Target, a helical hairpin domain-containing protein from Lactococcus (possibly one domain of it): MSKKKSIDDLVSALNFLSDNQVTNGEQFELLASKFDDMIAEIKSQLVTAEDKIIQLNLVLKTLSGASSDDEITKSKAKEKLQQMNIDPDTSVDLLEKQAEALVIEKNIIEDKLSEVINDLRLYENIKHTSDKERENDTVRNNEVKR

Starting design, a 72-residue minibinder: MSLKEEFQKLLAKVKKAAQEAREKIEKADKDENKSDEEKDKIAEEAYEALQKPVLDLMKFFIALRKEQLENR

Folding the sequences together gives this model.
Amino acid sequence: MSKKKSIDDLVSALNFLSDNQVTNGEQFELLASKFDDMIAEIKSQLVTAEDKIIQLNLVLKTLSGASSDDEITKSKAKEKLQQMNIDPDTSVDLLEKQAEALVIEKNIIEDKLSEVINDLRLYENIKHTSDKERENDTVRNNEVKR
Amino acid sequence: MSLKEEFQKLLAKVKKAAQEAREKIEKADKDENKSDEEKDKIAEEAYEALQKPVLDLMKFFIALRKEQLENR
């Protein structure tokens, strides 16, 4: 339910942006606080992804260390894979490849997120400087009238 | 392709990914054979598909606004 509501809220925000074309500073500043919410959610998903990677690596260690006769340990590992929505009959080699793919995907998302955060900081600096220049021009124009 | 045209293209991609994720979550919610834990995992995975389109949209939205400030 929480994820569905979050998606519905995102769609509503995007329809608002589309309808208004996001062409002025007030609309951008309103949406900028929504970017903070989206960034926080993506950070939360990255924590979840890290936990998945840790758990998958623990399952791999368990399966690599279990003797062929230890059916209780193997059964628990397979149960954990099922909880992670992974086919419990997946070979150790394929599980290793899945773990590697998760790390790569997590790193891609982390890099994109870092770029967005940096771009937002640079934007805020540009806006701050631009706003000060407009304020200074207003003061100069008023002084000239004297 | 202008930044504004690319922004609209990315907006459409996020909307499509969001609709597909919503449909997956609704289908899982209606499946009486799935546990609450399985439904939660499906919702998490569906939401993860939004990460790249949303981040791409944010990046170009910021670039579009920076261009607007430089032209005012």

The site was mostly helical. Its nonpolar surface included target Ile7, Leu14, Phe28, Phe35, Met38, Ile42, Val116 and Leu120, with charged residues such as Asp8, Lys112 and Glu115 nearby. The binder's second helix made most of the contacts, and its first helix met the target's N-terminal region. Each design mutated the reference, meaning the best binder up to that point, and was compared with it. All structures and binding effects described here, however plausible, were computed rather than measured.

## Design 1: position 62

Should the binder carry isoleucine 62 to glutamine, its affinity was predicted to fall sharply. In the second helix, Ile62 had rested against target Phe28, Asp119 and Leu120, whereas the variant could not be placed reliably. A polar amide probably suited this largely nonpolar spot poorly. The starting design remained the reference.

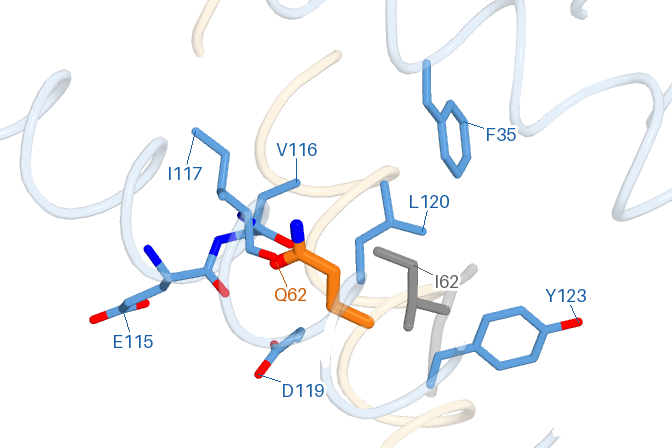
Isoleucine 62 to glutamine, overlaid on the earlier pose near target Val116, Asp119 and Leu120, with the old side chain gray, the new one orange and target residues blue. Only one of the repeated predictions is pictured each time, with dashes for its possible hydrogen bonds; the text counts only contacts that most of the models share.

## Design 2: positions 29, 57 and 69

For aspartate 29 to glutamate, leucine 57 to phenylalanine and leucine 69 to isoleucine together, the model expected binding to rise. Glu29 reached target Lys4, where aspartate had made no lasting contact. Leu57 had only grazed target Leu14, while Phe57 lay against Leu14, Leu17 and Phe35. Ile69 kept leucine's partners, target Tyr123 and Lys127, and binder Arg22 lost its salt bridge to target Asp8. Fuller nonpolar packing may have helped, although no mutation could be credited alone. This design became the reference.

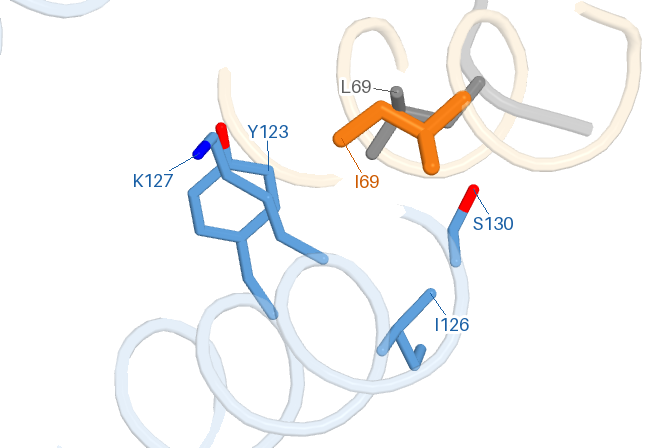
Leucine 69 to isoleucine, beside target Tyr123, Ile126, Lys127 and Ser130.

## Design 3: position 22

Arginine 22 was changed to lysine, and the predicted outcome for binding was essentially no change. This first-helix residue traded contact with target Val11 for a salt bridge to Asp8, and binder Glu26 paired with target Lys4. Exposed ion pairs compete with water, which may explain why they added little. The mutation was not kept.

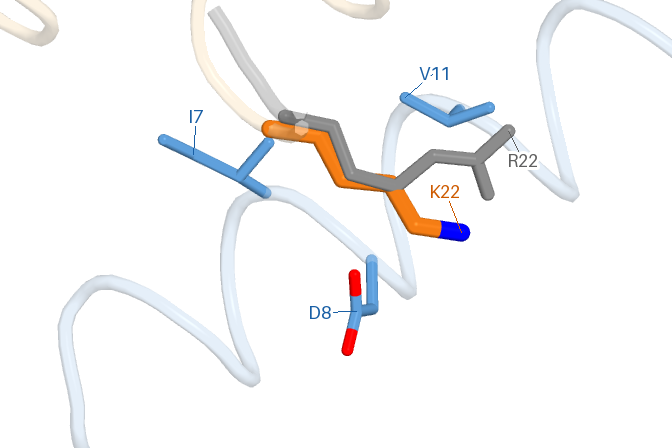
Arginine 22 to lysine, with target Ile7, Asp8 and Val11.

## Design 4: position 41

Lysine 41 to leucine had no clear consequence for modelled complex formation. Both side chains, on the second helix, merely brushed Asn85 in a target loop, so leucine probably found little surface to bury. The reference stood.

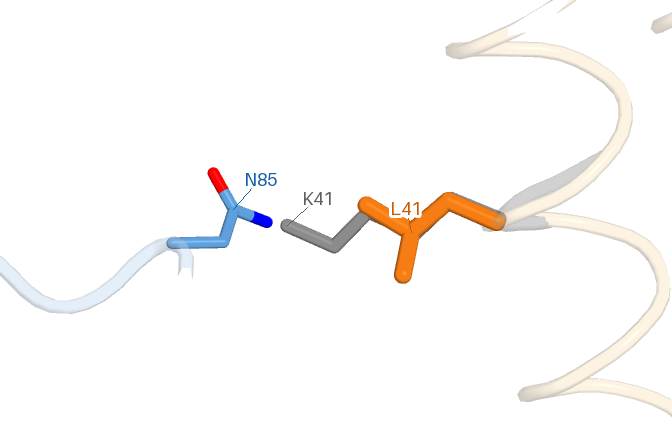
Lysine 41 to leucine, near target Asn85.

## Design 5: position 19

Applied to the reference, glutamine 19 to tyrosine was predicted to be neutral for binding. Glutamine, on the first helix, had scarcely reached target Val11, whereas tyrosine leaned on it and hydrogen-bonded to Asn15. The added contacts did not explain the flat result, and Gln19 was retained.

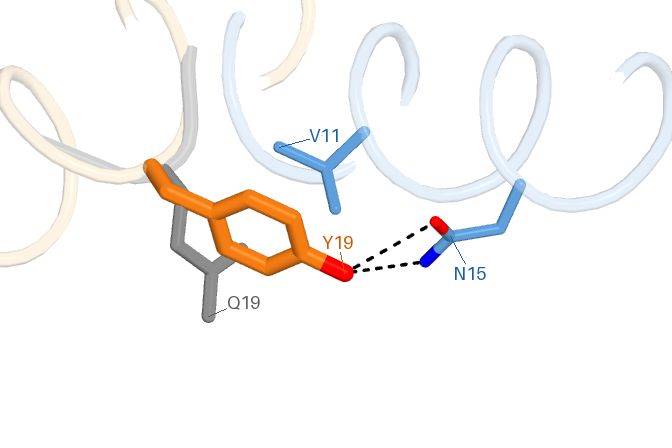
Glutamine 19 to tyrosine, with target Val11 and Asn15.

## Design 6: positions 7, 11 and 64

With phenylalanine 7 to lysine, leucine 11 to methionine and leucine 64 to serine, the binder's affinity was predicted to fall steeply. The pose shifted. Phe7 had covered target Leu17, but Lys7 hydrogen-bonded to Asn20 and the Ser18 backbone. Met11 kept target Leu14 while exchanging Leu17 for Asn15 and Ser18. Neither residue at position 64 made steady target contact. Losing nonpolar cover over Leu17 was one possible cause, and all three mutations were discarded.

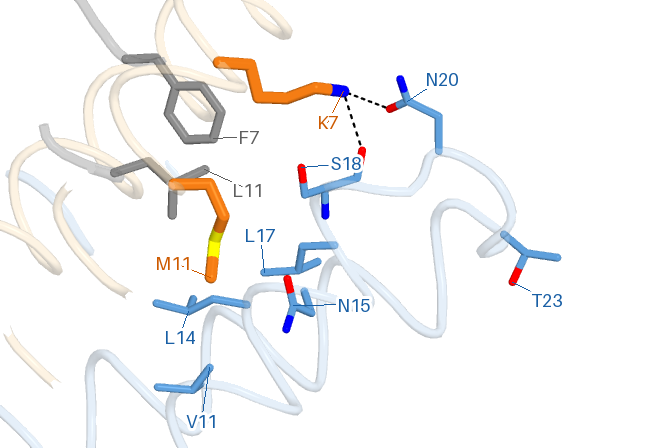
Leucine 11 to methionine and phenylalanine 7 to lysine, near target Leu14, Leu17, Ser18 and Asn20.

## Design 7: positions 22, 29 and 48

For arginine 22 to serine, glutamate 29 to serine and glutamate 48 to aspartate, the model expected binding to fall. Ser22 hydrogen-bonded to target Asp8 but gave up arginine's contact with Val11, and Ser29 no longer reached target Lys4. Position 48 stayed at the fringe of target Gln45. Shortening several side chains may have thinned the interface, though their separate effects were unknown. The reference was unchanged.

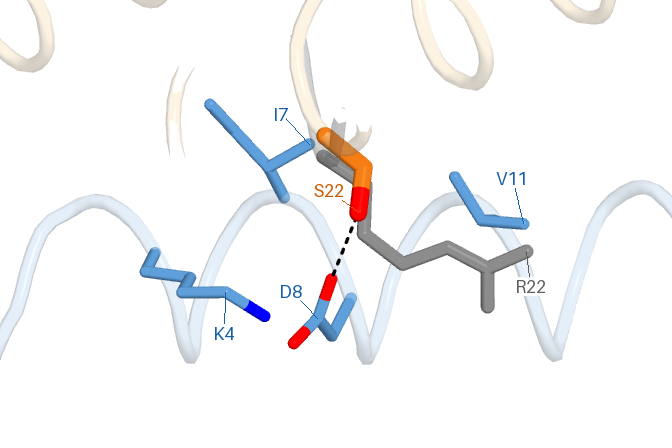
Arginine 22 to serine, with target Lys4, Ile7, Asp8 and Val11.

## Design 8: positions 18, 50 and 55

Three changes were made: alanine 18 to lysine, leucine 50 to phenylalanine and leucine 55 to glutamine. The predicted outcome was a large decline, and no reliable complex emerged. Ala18 had sat against target Leu10, Leu50 against Ile7, and Leu55 among Ile42, Lys112, Leu113 and Val116. Crowding by the lysine or phenylalanine, or burial of the polar glutamine, could each have been responsible. None was kept.

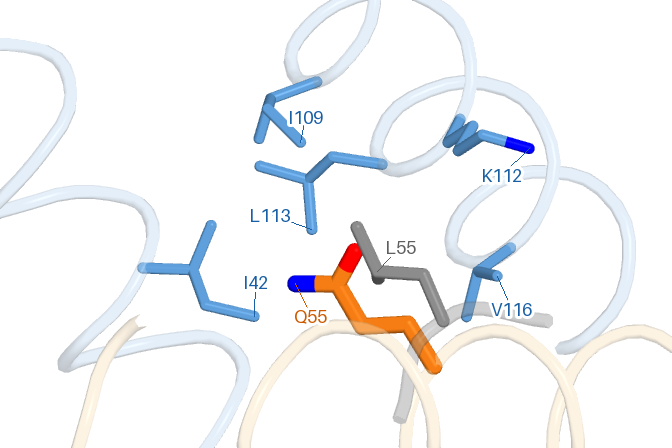
Leucine 55 to glutamine, overlaid on the earlier pose among target Ile42, Lys112, Leu113 and Val116.

## Design 9: position 43

The computed consequence of alanine 43 to glycine was little difference in complex formation. Either residue made only glancing contact with target Lys3, so the methyl group apparently contributed little, even though glycine tends to loosen a helix. Ala43 stayed.

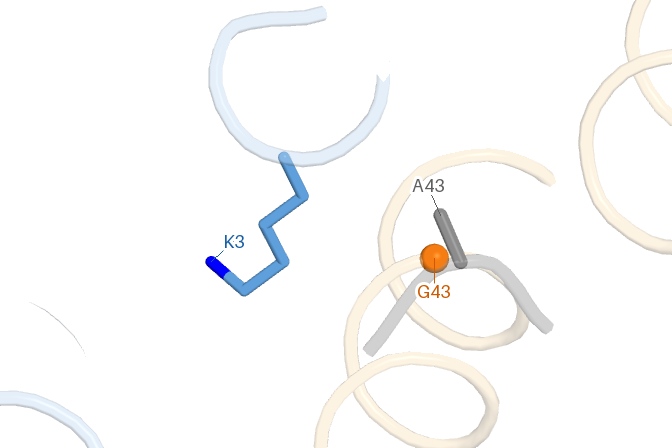
Alanine 43 to glycine, near target Lys3.

## Design 10: positions 7, 11 and 61

Applied together, phenylalanine 7 to isoleucine, leucine 11 to phenylalanine and phenylalanine 61 to tyrosine strongly disfavored predicted binding. The binder moved on the target. Ile7 lost target Leu17, and Phe11 met Ser18 in place of Leu14 and Leu17. Tyr61 kept target Phe28, Leu31 and Phe35 but exchanged Leu17 for Val22. Uncovering Leu17, as in design 6, or bringing a hydroxyl into a nonpolar cluster may have been costly. The reference stood.

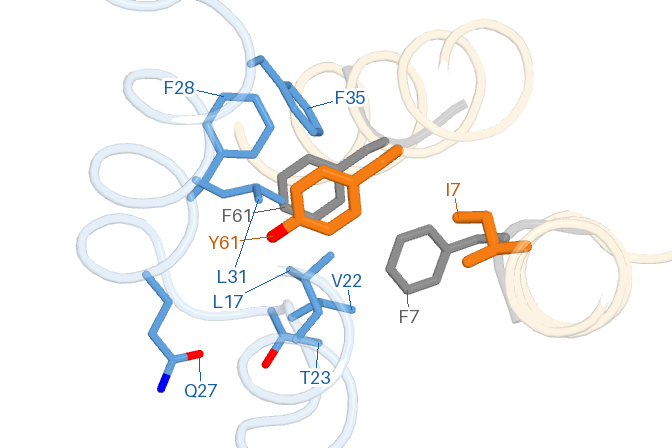
Phenylalanine 61 to tyrosine and phenylalanine 7 to isoleucine, with target Leu17, Val22, Phe28, Leu31 and Phe35.

## Design 11: position 47

Should the binder carry tyrosine 47 to phenylalanine, its affinity was predicted to rise. This second-helix ring lost its hydrogen bond and contact with target Ser6, kept Lys3, Ile7, Met38, Glu41 and Gln45, and gained Ile42. The backbone of binder Glu44 also formed a hydrogen bond to target Gln45. Without its hydroxyl, the ring probably settled better among the nonpolar side chains. This design became the reference.

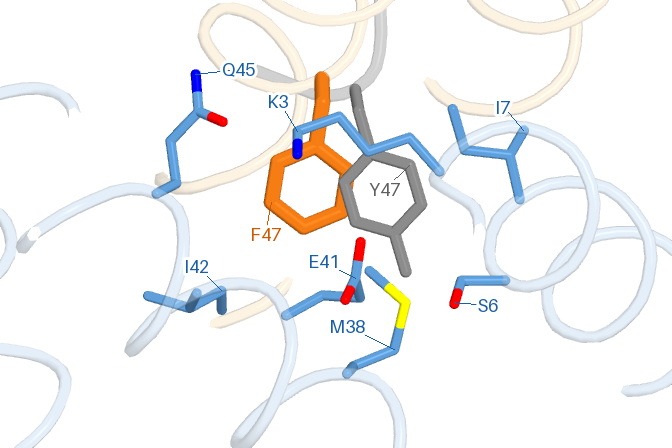
Tyrosine 47 to phenylalanine, among target Ser6, Ile7, Met38, Ile42 and Gln45.

## Design 12: position 51

For glutamine 51 to threonine, the model expected binding to fall. Gln51 had lain along target Gln45 and Ile109. Threonine kept Ile109, added Ile42 and hydrogen-bonded to Gln45, but binder Glu44 and Phe47 both lost their contacts with Gln45. The shorter, branched side chain may have disturbed the fit of its neighbors, and it was not adopted.

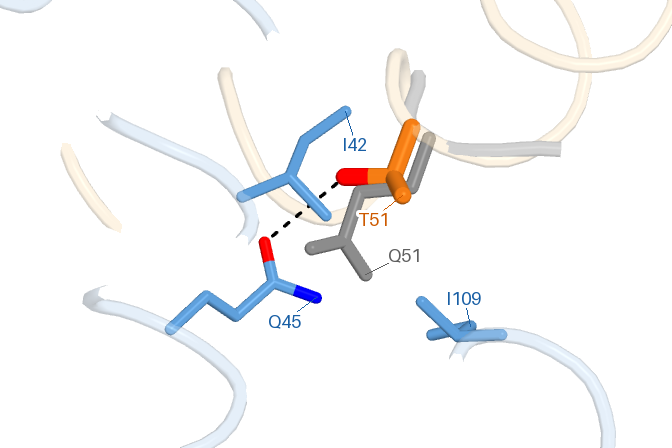
Glutamine 51 to threonine, with target Ile42, Gln45 and Ile109.

## Design 13: positions 47, 52 and 64

The binder received phenylalanine 47 to leucine, lysine 52 to aspartate and leucine 64 to glycine, and the predicted outcome was a decline. Leu47 no longer reached target Ile42 or Gln45. Asp52 paired with target Lys112 but lost lysine's salt bridge to Glu105 and its packing along Ile108, Ile109 and Lys112. Gly64, like leucine, had no steady target contact, though it could have weakened the helix. Any of the three might have contributed, and none was kept.

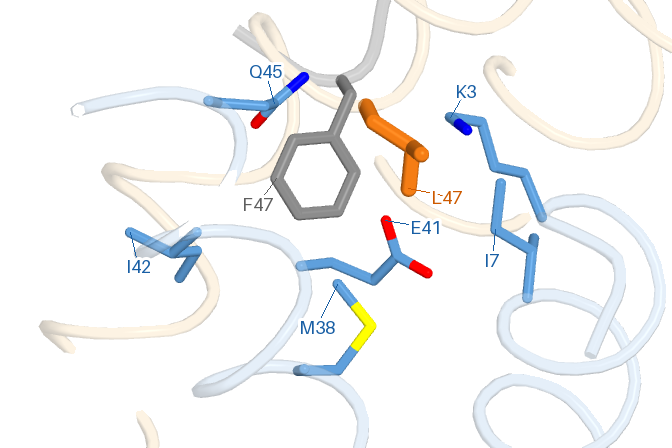
Phenylalanine 47 to leucine, with target Ile7, Met38, Glu41, Ile42 and Gln45.

## Design 14: position 29

Glutamate 29 to aspartate, a return to the starting residue, made no appreciable difference to modelled complex formation. The shorter side chain only skimmed target Lys4. This suggested that the gain in design 2 had owed more to position 57 or 69. Glu29 remained in the reference.

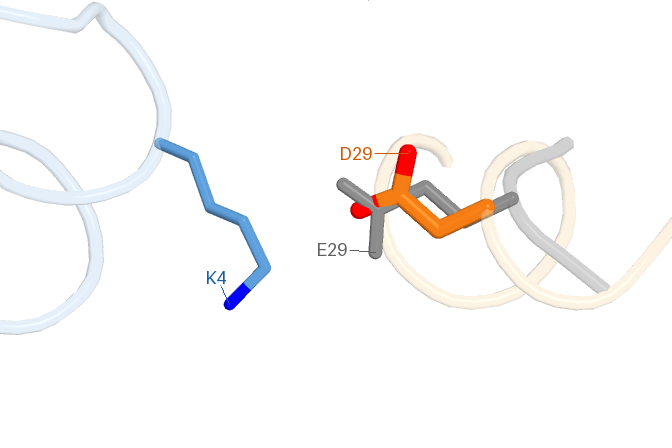
Glutamate 29 to aspartate, beside target Lys4.

## Design 15: positions 15, 70 and 72

Applied to the reference, lysine 15 to glutamine, glutamate 70 to proline and arginine 72 to lysine disfavored predicted binding. Gln15 stayed on target Leu14, while its hydrogen bond moved from Ser18 to Asn15. Pro70 lost a faint contact with target Ile126. Lys72 held none of the terminal arginine's contacts, including a hydrogen bond to target Ser130 and a salt bridge to Asp131. Proline may have frayed the helix end, or lysine may have replaced arginine poorly. The set was dropped.

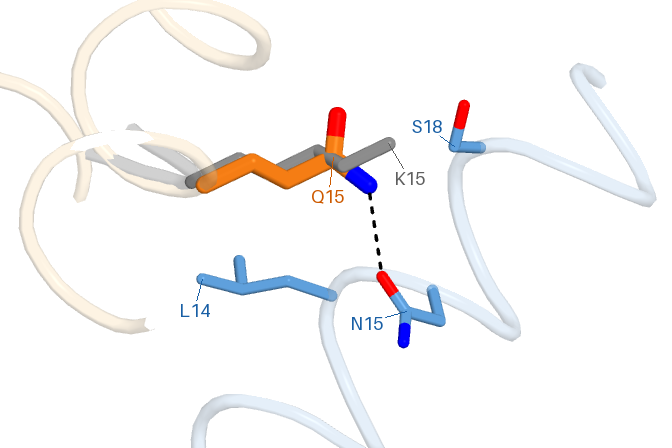
Lysine 15 to glutamine, with target Leu14, Asn15 and Ser18.

## Design 16: position 11

With leucine 11 to phenylalanine alone, affinity was predicted to hold steady. The ring firmly met target Leu14, Leu17 and Ser18, which leucine had only brushed in this reference, but binder Phe61 lost contact with Leu17, perhaps offsetting the gain. The loss in design 10 therefore more likely involved its other mutations or their combination. Leu11 was retained.

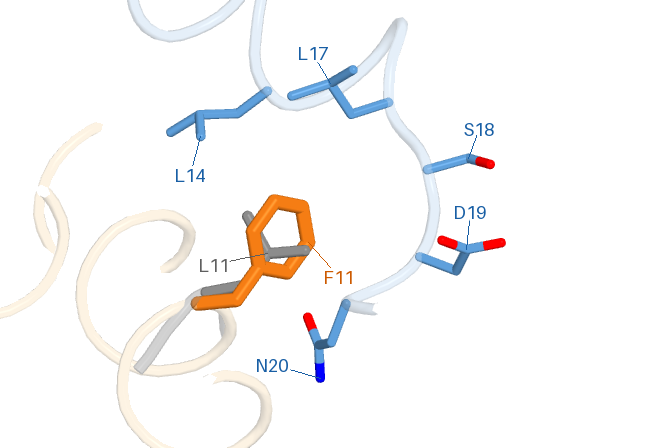
Leucine 11 to phenylalanine, with target Leu14, Leu17 and Ser18.

## Design 17: position 66

For lysine 66 to isoleucine, the model expected binding to hold. Isoleucine, late in the second helix, kept target Tyr123 and Ile126 and added Leu122, while binder Arg72 lost its salt bridge to target Asp131. Lysine's aliphatic stem may already have served this surface adequately. The mutation was not kept.

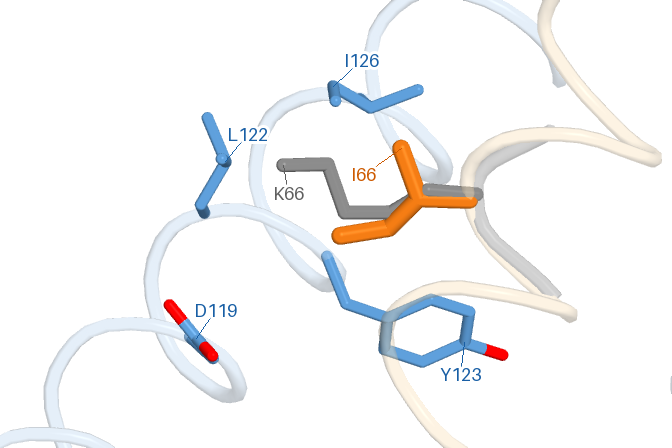
Lysine 66 to isoleucine, with target Leu122, Tyr123 and Ile126.

## Overall design and target preferences

The best binder was design 11, with predicted binding far better than the start and a confidently modelled interface. It carried aspartate 29 to glutamate, tyrosine 47 to phenylalanine, leucine 57 to phenylalanine and leucine 69 to isoleucine.

Its sequence: MSLKEEFQKLLAKVKKAAQEAREKIEKAEKDENKSDEEKDKIAEEAFEALQKPVLDFMKFFIALRKEQIENR

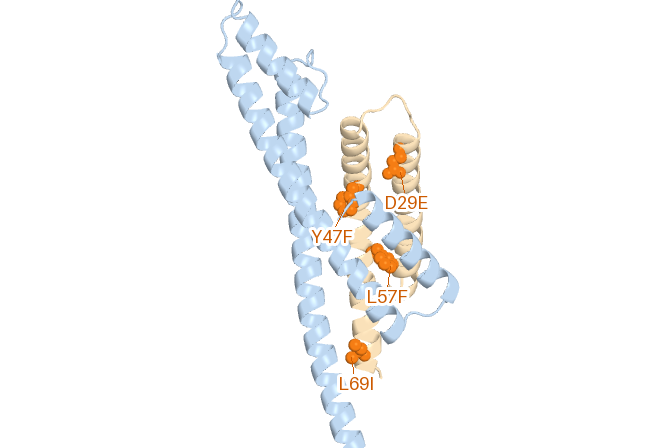
The whole final complex, with the target pale blue, the binder pale orange and side chains that differ from the start as orange spheres.

The predictions favored a continuous nonpolar face on the binder's second helix. Phe47 and Leu50 covered target Ile7, Leu55 and Met58 met Val116, Phe57 and Phe61 shared Leu31 and Phe35, and Ile62 lay against Phe28 and Leu120. Single mutations supported phenylalanine over tyrosine at 47, glutamine over threonine at 51 and isoleucine over glutamine at 62. Phe57 and Ile69 were supported only as part of a group.

Around that face, the modelled binder matched the target's charges: Lys52 with target Glu105, Asp56 with Lys112, Lys59 with Glu115 and Asp119, and Arg72 with Asp131. Binder positions 11, 19, 22, 29, 41, 43 and 66 each tolerated the one substitution tested alone, and extra contacts there brought no predicted gain.

The predictions argued against polar groups in the nonpolar face. On the weaker evidence of combined mutations, they also disfavored replacing binder Phe7, enlarging Ala18 or Leu50, shortening several interface side chains at once and disturbing the C-terminal end.